Shaping an antibody interface against sulfur reduction protein DsrE

The surface of sulfur reduction protein DsrE covered by this antibody Fv consisted of a helical patch rich in small, nonpolar side chains, bordered by loops carrying glutamates. Every structure and binding effect described here is a model's prediction, presumably reasonable but never measured.

Target sequence: MADHHYLDNEEKSVVIVMTSGPSTAHRCATPFYIGAILASMEAEVSIFFTMEAVKLAQKGVAESFAAMEGGKTIIEFIRDAKAAGVKLYLCKPAMPGYKLTESDIIEEVDEIANASKMADLILACDKSMFF

Starting design: VH: QVQLQQSGPRLVRPSQTLSLTCAISGDSVSSSGSRWSWIRQSPSRGLEWLGRTGYRSSWRNYYAVSVKSRITVNPDTSRNQFTLQLNSVTPEDTALYYCARLALLLGYLLIIDYWGQGTLVTVSS VL: QSALTQPASVSGSPGQSITISCTGTSSDVRYLYAVSWYQQHPDKAPKVLLYDATKRPSGVSSRFSGSKSGNTASLTISGLQAEDQADYHCSSSLGNKHWVFGGGTKLTVL

The predicted pose of the binder on its target:
Amino acid sequence: MADHHYLDNEEKSVVIVMTSGPSTAHRCATPFYIGAILASMEAEVSIFFTMEAVKLAQKGVAESFAAMEGGKTIIEFIRDAKAAGVKLYLCKPAMPGYKLTESDIIEEVDEIANASKMADLILACDKSMFF
Amino acid sequence: QVQLQQSGPRLVRPSQTLSLTCAISGDSVSSSGSRWSWIRQSPSRGLEWLGRTGYRSSWRNYYAVSVKSRITVNPDTSRNQFTLQLNSVTPEDTALYYCARLALLLGYLLIIDYWGQGTLVTVSS
Amino acid sequence: QSALTQPASVSGSPGQSITISCTGTSSDVRYLYAVSWYQQHPDKAPKVLLYDATKRPSGVSSRFSGSKSGNTASLTISGLQAEDQADYHCSSSLGNKHWVFGGGTKLTVL
């Protein structure tokens, strides 16, 4: 007889803290790509935009560039991650420094959150990574 | 070459448990590149996804919110099959039930690519 | 009400092209992710035609093509043939964990 262990609560949780933005374009795709792969392996994946990465969540920005010539735009990587089930969070305290309001933010962002949310995610997760 | 063959009763009384089985050939129920799903179809609701099971390093199941209190999808590796159990059925559960494979494509996306032949299940007194 | 809206029916003559739309109707589907299209002949199981809005699995005719803009996806069938008469369903993935389907479109040829 098959013996199996099924539990949604045994999914690995991964938090990706993304700090890189348009000034380092080559660093902007991999977090979404790896996040999508991890989510397809049924991990619970969260990407938290902070520092310059907040600009990637501004409407029009991720559409305007790719990490490599001839590659997908950053918005396409973001959308692929969303299709795979990745959750996207934006650092609210960083928004005024970039002159952003909530109406400036792409719809792919699931939550505009404070630093305590990022700390809660990190403390509860199985793995965290920084880009 | 993947084929899904369904079996199970076609008439179920209200309040009983609907049980269906899907036998897999050309793939393994424990394949890490595949997940296994139940979908039903009725004139009033159209196609409705119910739930899935699958194996990576362990078994994981996901269920539609509308049925998650009543549904179980179980793999059986020894017979290379998976089952649907839907508890406490009512006439609104009358539908054509399909099992289906979810294939991992593009490295990250699960797509329904093969369907069983369908089993019409009637729930009535 | 389906989470995805499709026209109930469309028709066309052999050799023509037709297009079937699929539009998200709620906040859960305001941006369609991972759209797939299925063909279903009477008394048969659905068969996948397109995935991720535009991509064809091996063995599916290039007469079937897809596009997406915002919360609307489209299936186009060119060079319409009698065997294309069937029901057509769209679906969207909700994070690879849940799927929602459109109400279906009956295509009549001639």
């Amino acid at each position: 007889m098959a013996d199996h262990h099924y539990l949604d609560n045994e999914e690995k949780s991964v938090v990706i803290v993304m700090t890189s933005g348009p000034s380092t374009a080559h660093r902007c795709a991999t977090p979404f790509y790896i996040g999508a792969i991890l989510a397809s392996m049924e991990a619970e994946v969260s990407i938290f935009f902070t520092m310059e990465a907040v600009k990637l969540a501004q409407k029009g920005v991720a559409e305007s560039f790719a990490a490599m010539e001839g590659g997908k735009t950053i918005i396409e990587f973001i959308r692929d991650a969303k299709a795979a089930g990745v959750k996207l969070y934006l650092c609210k305290p960083a928004m005024p420094g970039y002159k952003l309001t909530e109406s400036d933010i792409i719809e792919e962002v699931d939550e505009i959150a404070n630093a305590s949310k990022m700390a809660d995610l990190i403390l509860a997760c199985d793995k965290s990574m920084f880009f | 070459q993947v084929q899904l063959q369904q079996s199970g009763p076609r008439l179920v009384r209200p309040s009983q448990t609907l049980s269906l089985t899907c036998a897999i050939s050309g793939d393994s129920v424990s394949s890490s590149g595949s997940r296994w799903s139940w979908i039903r179809q009725s004139p009033s609701r159209g196609l409705e996804w119910l739930g899935r099971t699958g194996y990576r390093s362990s078994w994981r199941n996901y269920y539609a919110v509308s049925v998650k209190s009543r549904i179980t999808v179980n793999p059986d590796t020894s017979r290379n099959q998976f089952t649907l159990q839907l508890n406490s059925v009512t006439p609104e559960d009358t539908a054509l039930y399909y099992c289906a494979r979810l294939a991992l494509l593009l490295g990250y996306l699960l797509i329904i690519d093969y369907w069983g032949q369908g089993t019409l299940v009637t729930v009535s007194s | 009400q389906s989470a995805l809206t499709q026209p109930a029916s469309v028709s066309g003559s052999p050799g023509q092209s037709i297009t079937i739309s699929c539009t998200g109707t709620s906040s859960d589907v305001r941006y369609l992710y991972a759209v797939s299209w299925y063909q279903q002949h009477p008394d048969k199981a659905p068969k996948v035609l397109l995935y991720d809005a535009t991509k064809r699995p091996s063995g599916v005719s290039s007469r079937f093509s897809g596009s997406k803009s915002g919360n609307t996806a489209s299936l186009t069938i060119s060079g319409l043939q009698a065997e294309d008469q069937a029901d057509y369903h769209c679906s969207s993935s909700l994070g690879n964990k849940h799927w929602v389907f459109g109400g279906g479109t009956k295509l009549t040829v001639l």

Residues are numbered sequentially along each chain. Each trial was made on the current lead, initially the starting design, and compared with it.

1. Swapping heavy-chain Arg35 to His and light-chain Asn96 to Gly was predicted to be damaging, and both swaps were dropped. Arg35 had formed a salt bridge with target Glu42 and a hydrogen bond to the target's Ser40 backbone, while Asn96 made little contact. The variant could not be placed reliably, but a shorter, mostly neutral histidine would plausibly lose both bonds.

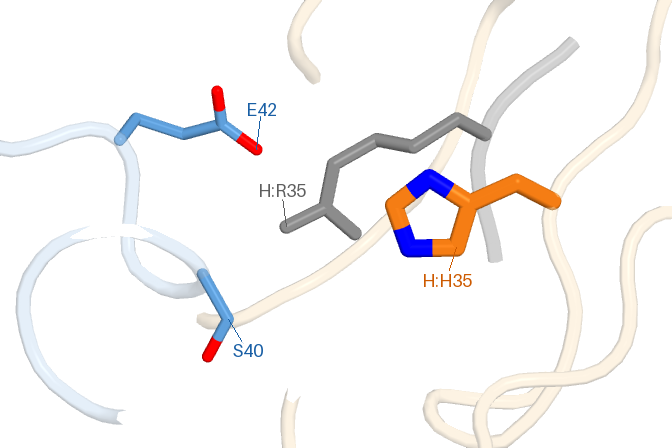
Heavy-chain Arg35 (gray) to His (orange), with target Ser40 and Glu42 in blue. Only one of the repeated predictions is pictured each time, with dashes for its possible hydrogen bonds; the description keeps to bonds found in a majority of the models.

2. Heavy-chain Arg60 to Tyr made predicted binding much stronger, and this design became the current lead. Both residues lay against target Glu11 and Glu42, although tyrosine gave up a hydrogen bond to the target's Glu10 backbone. The pose shifted, and heavy-chain Tyr62 gained a hydrogen bond to target Glu42, suggesting that the ring seated this loop better.

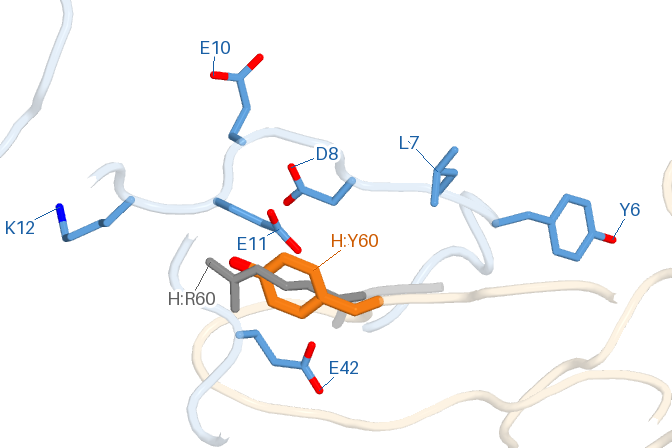
Heavy-chain Arg60 to Tyr, near target Glu10, Glu11 and Glu42.

3. Light-chain Tyr33 to Gln with light-chain Asn96 to Thr was computed to be highly unfavorable and was discarded. Tyr33 had rested against target Arg79, Lys82, Ala83 and Glu108, whereas Asn96 only grazed the surface. Losing the broad ring is a likely explanation, though no dependable structure emerged.

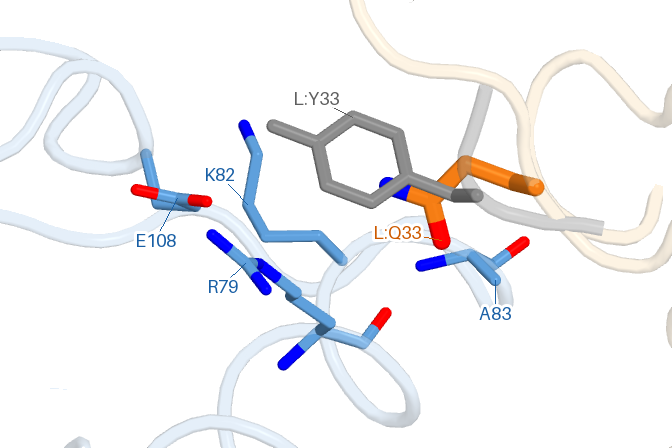
Light-chain Tyr33 to Gln, beside target Arg79, Lys82, Ala83 and Glu108.

4. With heavy-chain Tyr60 to Arg and heavy-chain Tyr108 to Phe, predicted binding was weaker, so the current lead stood. Phenylalanine still covered target Ala36, Asp80 and Ala84 but lacked the hydroxyl that had bonded to Asp80. Heavy-chain Tyr62 also lost its bond to target Glu42. Undoing trial 2 could by itself explain the decline.

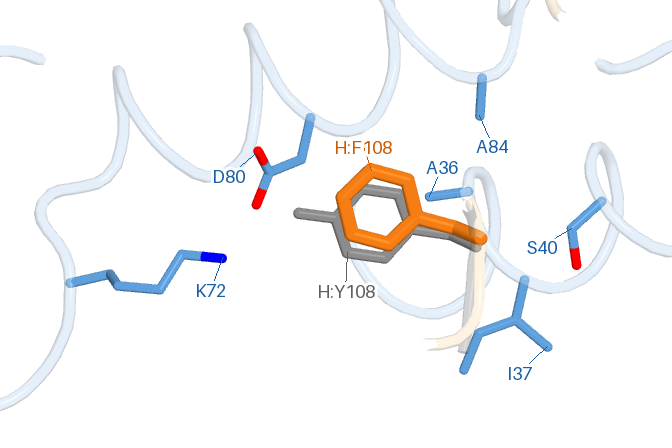
Heavy-chain Tyr108 to Phe, near target Ala36, Asp80 and Ala84.

5. Heavy-chain Tyr108 to Trp and light-chain Tyr31 to Asp left the design far less likely to bind, by the model, and neither was kept. Tyr31 had hydrogen-bonded to target Arg79 and leaned on target Glu107. With no trustworthy pose, either the bulk of tryptophan or repulsion between aspartate and that glutamate could have been responsible.

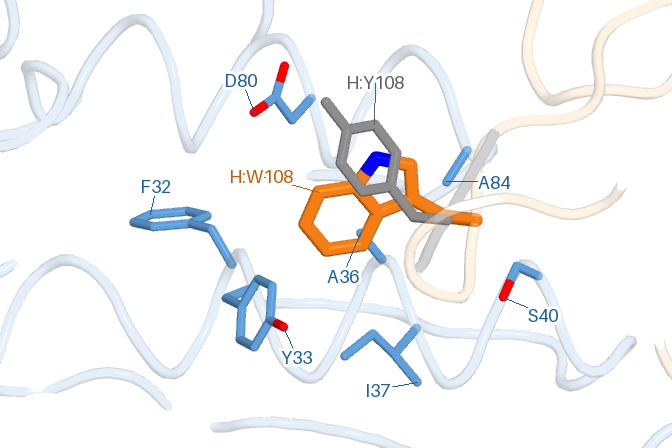
Heavy-chain Tyr108 to Trp, overlaid on the earlier pose near target Ala36, Ile37 and Asp80.

6. Heavy-chain Tyr108 to Trp and light-chain Tyr31 to Arg were predicted to be advantageous together, and both entered the current lead. Tryptophan lost the hydrogen bond to target Asp80 but spread onto target Ile37 and Ala83. Arg31 formed salt bridges with target Glu107 and Glu108, despite the target's positive Arg79 nearby. Only position 31 differed from trial 5, so the model clearly preferred arginine to aspartate there, probably for its charge.

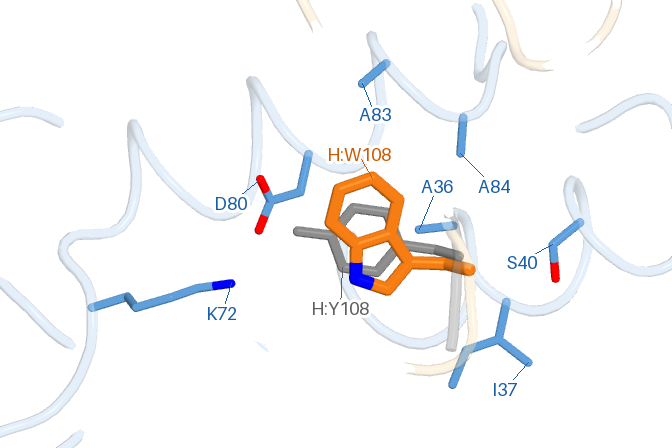
Heavy-chain Tyr108 to Trp, among target Ala36, Ile37, Asp80, Ala83 and Ala84.

7. Heavy-chain Asn61 to Arg was computed to be unfavorable and was set aside. Asparagine had held target Asp8 through hydrogen bonds, including one between backbones, while arginine scarcely reached it. The longer side chain apparently disturbed a close fit, and contacts gained in the shifted pose did not seem to compensate.

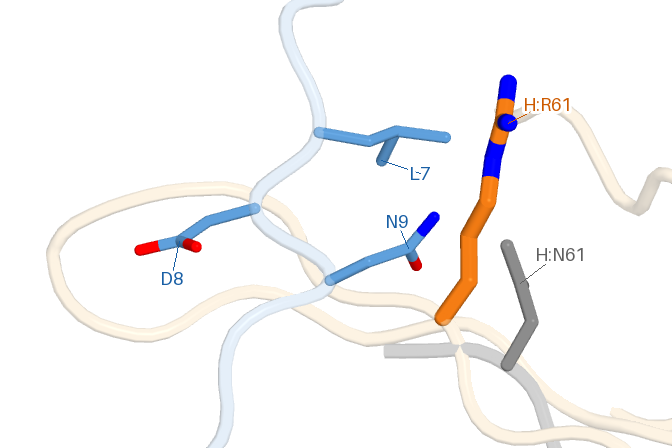
Heavy-chain Asn61 to Arg, alongside target Leu7, Asp8 and Asn9.

8. After heavy-chain Trp108 to Leu and light-chain Tyr33 to Gln, predicted binding was much weaker, and the current lead was retained. Leucine reached target Ala36 and Ile37 but no longer Asp80, Ala83 or Ala84. Glutamine bonded to the target's Ala83 backbone but lost target Arg79 and Glu108. Each swap removed a ring and covered less surface, so both may have contributed.

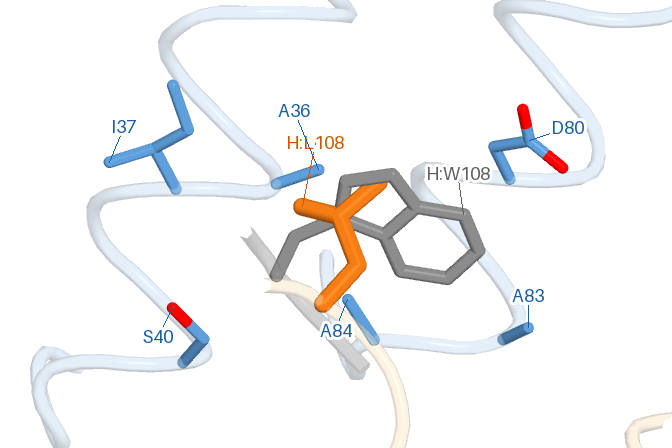
Heavy-chain Trp108 to Leu, with target Ala36, Ile37, Asp80, Ala83 and Ala84.

9. Light-chain Arg30 to Asn plus light-chain Lys97 to Tyr was predicted to be severely damaging and went no further. Lys97 had formed a salt bridge with target Glu11, and Arg30 had brushed target Glu107. The variant's placement was uncertain, but removing positive charges plausibly reduced attraction to these acidic loops.

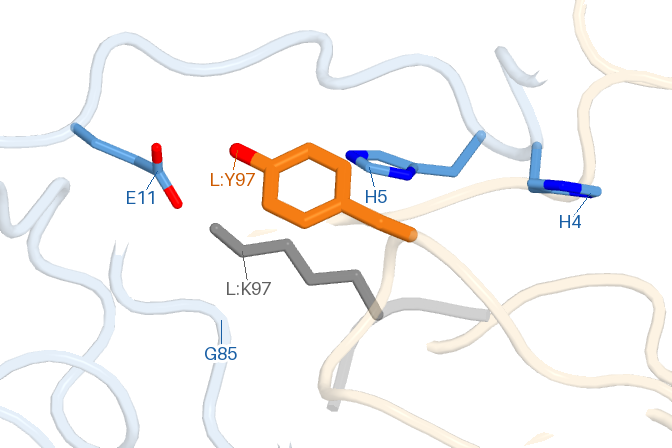
Light-chain Lys97 to Tyr, overlaid on the earlier pose near target His5 and Glu11.

10. Light-chain Arg31 to Gln and light-chain Asn96 to Ser made binding less likely, by the model, and were dropped. Glutamine hydrogen-bonded to target Glu107 but could not retain the salt bridges to it and target Glu108. Position 96 stayed peripheral, making the lost charge the likelier cause.

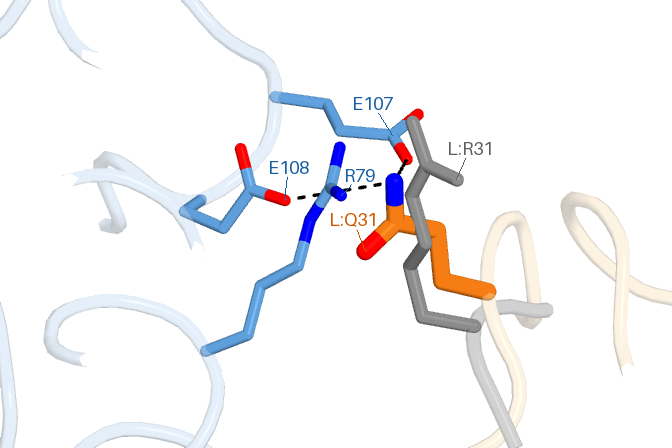
Light-chain Arg31 to Gln, beside target Arg79, Glu107 and Glu108.

11. The pairing of heavy-chain Tyr60 to Arg with heavy-chain Trp108 to Phe was computed to be unfavorable, leaving the current lead unchanged. The smaller ring lost target Ile37 and Ala83, while Arg60 lost packing against target Asn9 and Glu11. The pose also moved, and heavy-chain Asn61 lost its bonds to target Asp8. As in trial 4, the swaps' effects could not be separated.

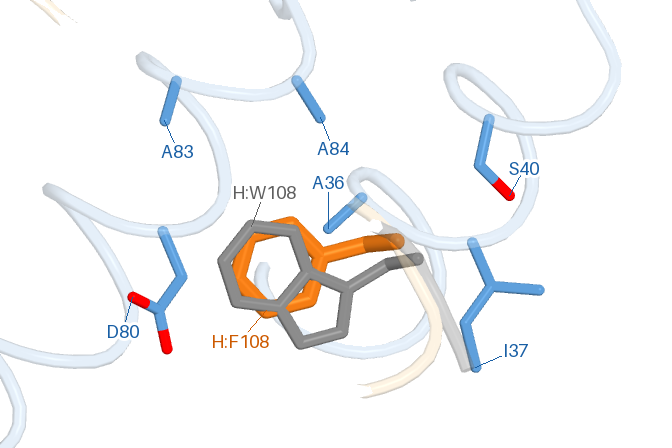
Heavy-chain Trp108 to Phe, near target Ala36, Ile37, Asp80 and Ala83.

12. Heavy-chain Arg52 to Tyr and heavy-chain Tyr60 to His weakened predicted binding and were not carried forward. Tyr52 offered only a glancing contact in place of the salt bridge to target Glu42. His60 still met that glutamate but not target Asn9 or Glu11. Lost charge pairing and reduced coverage were both plausible causes.

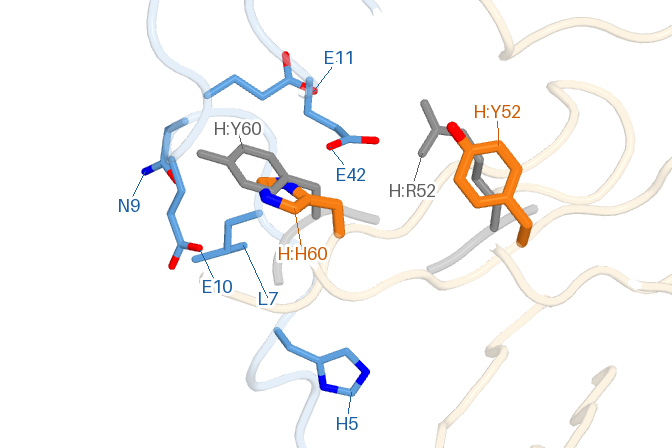
Heavy-chain Tyr60 to His and Arg52 to Tyr, with target Asn9, Glu11 and Glu42.

13. Heavy-chain Arg56 to Lys with light-chain Leu94 to Asp was predicted to be very damaging and was rejected. Lysine kept contact with target Met41 and added a bond to its backbone, whereas Asp94 lost leucine's contact with target His4. The pose shifted. These contacts do not readily explain so large a decline, though added negative charge may have suited this acidic site poorly.

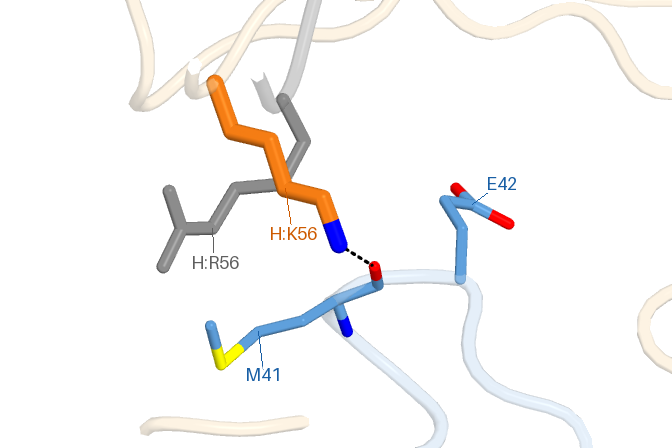
Heavy-chain Arg56 to Lys, next to target Met41 and Glu42.

14. With light-chain Tyr33 to Gln and light-chain Gly95 to Trp, the design was far less likely to bind, by the model, and the current lead remained. Gly95 had skimmed the target from Lys82 to Gly85, where tryptophan might not fit. No reliable pose was obtained, and losing the Tyr33 ring could equally have been the cause.

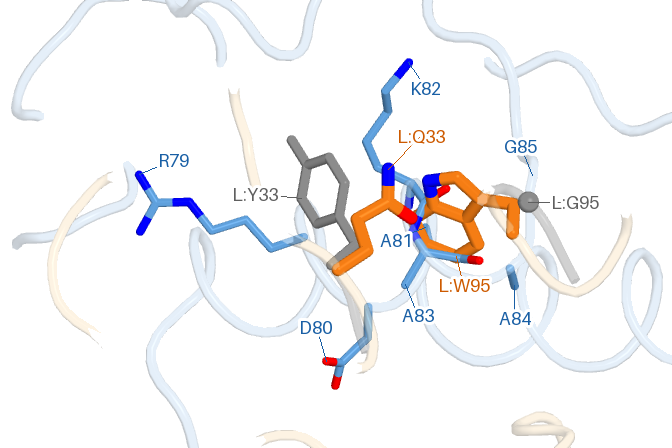
Light-chain Gly95 to Trp and Tyr33 to Gln, overlaid on the earlier pose along target Arg79 through Gly85.

15. Heavy-chain Gly107 to Pro with light-chain Leu94 to Lys was computed to be favorable, and both were kept. Proline exchanged glycine's backbone hydrogen bond to target Ser40 for nonpolar contact with target Ala36 and Ile37. In the shifted pose, heavy-chain Leu104 met target Ser40 and heavy-chain Trp108 reached target Tyr33, although heavy-chain Asn61 lost its bonds to target Asp8. Lys94 found no stable partner, so improved packing is a reasonable inference, but its charge may also have helped.

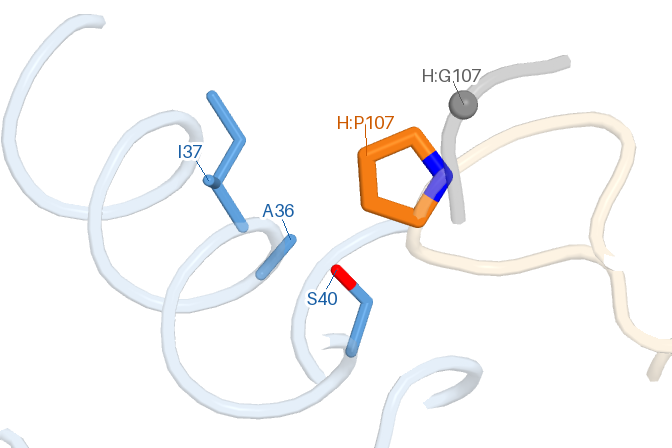
Heavy-chain Gly107 to Pro, with the old binder overlaid on the new pose near target Ala36, Ile37 and Ser40.

The best design overall came from trial 15 and carried heavy-chain Tyr60, Pro107 and Trp108 with light-chain Arg31 and Lys94. Its predicted binding was much stronger than that of the starting design, and its interface was modelled with confidence.

Final design: VH: QVQLQQSGPRLVRPSQTLSLTCAISGDSVSSSGSRWSWIRQSPSRGLEWLGRTGYRSSWYNYYAVSVKSRITVNPDTSRNQFTLQLNSVTPEDTALYYCARLALLLPWLLIIDYWGQGTLVTVSS VL: QSALTQPASVSGSPGQSITISCTGTSSDVRRLYAVSWYQQHPDKAPKVLLYDATKRPSGVSSRFSGSKSGNTASLTISGLQAEDQADYHCSSSKGNKHWVFGGGTKLTVL

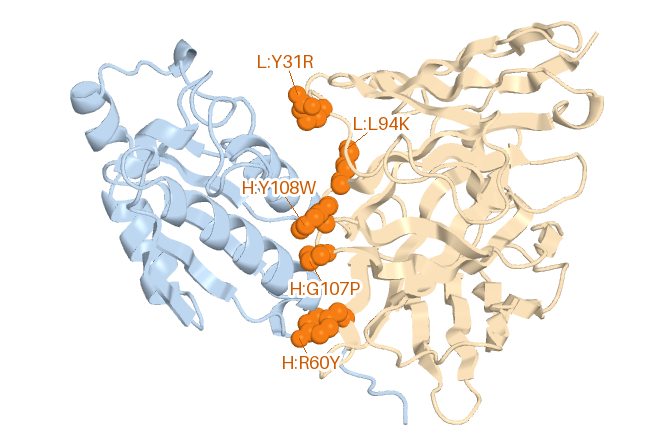
The final complex, with the target pale blue, the binder pale orange and side chains that differ from the start as orange spheres.

Over the target's helices, the predictions favor broad, largely nonpolar side chains. Heavy-chain Pro107 covered target Ala36 and Ile37, heavy-chain Trp108 covered target Ala83 and Ala84, and light-chain Tyr33 lay along target Arg79 and Lys82. Around the acidic rim, they favor positive partners: heavy-chain Arg35 and Arg52 for target Glu42, light-chain Lys97 for target Glu11, and light-chain Arg31 for target Glu107 and Glu108.

Arginine did not suit every position, since single swaps favored tyrosine over it at heavy-chain 60 and asparagine over it at heavy-chain 61. The predictions also argue against aspartate at light-chain 31. More tentatively, because those swaps came in pairs, they discourage removing the rim's salt bridges, replacing the rings at heavy-chain 108 or light-chain 33 with smaller side chains, and placing an acid at light-chain 94 or bulk at light-chain 95.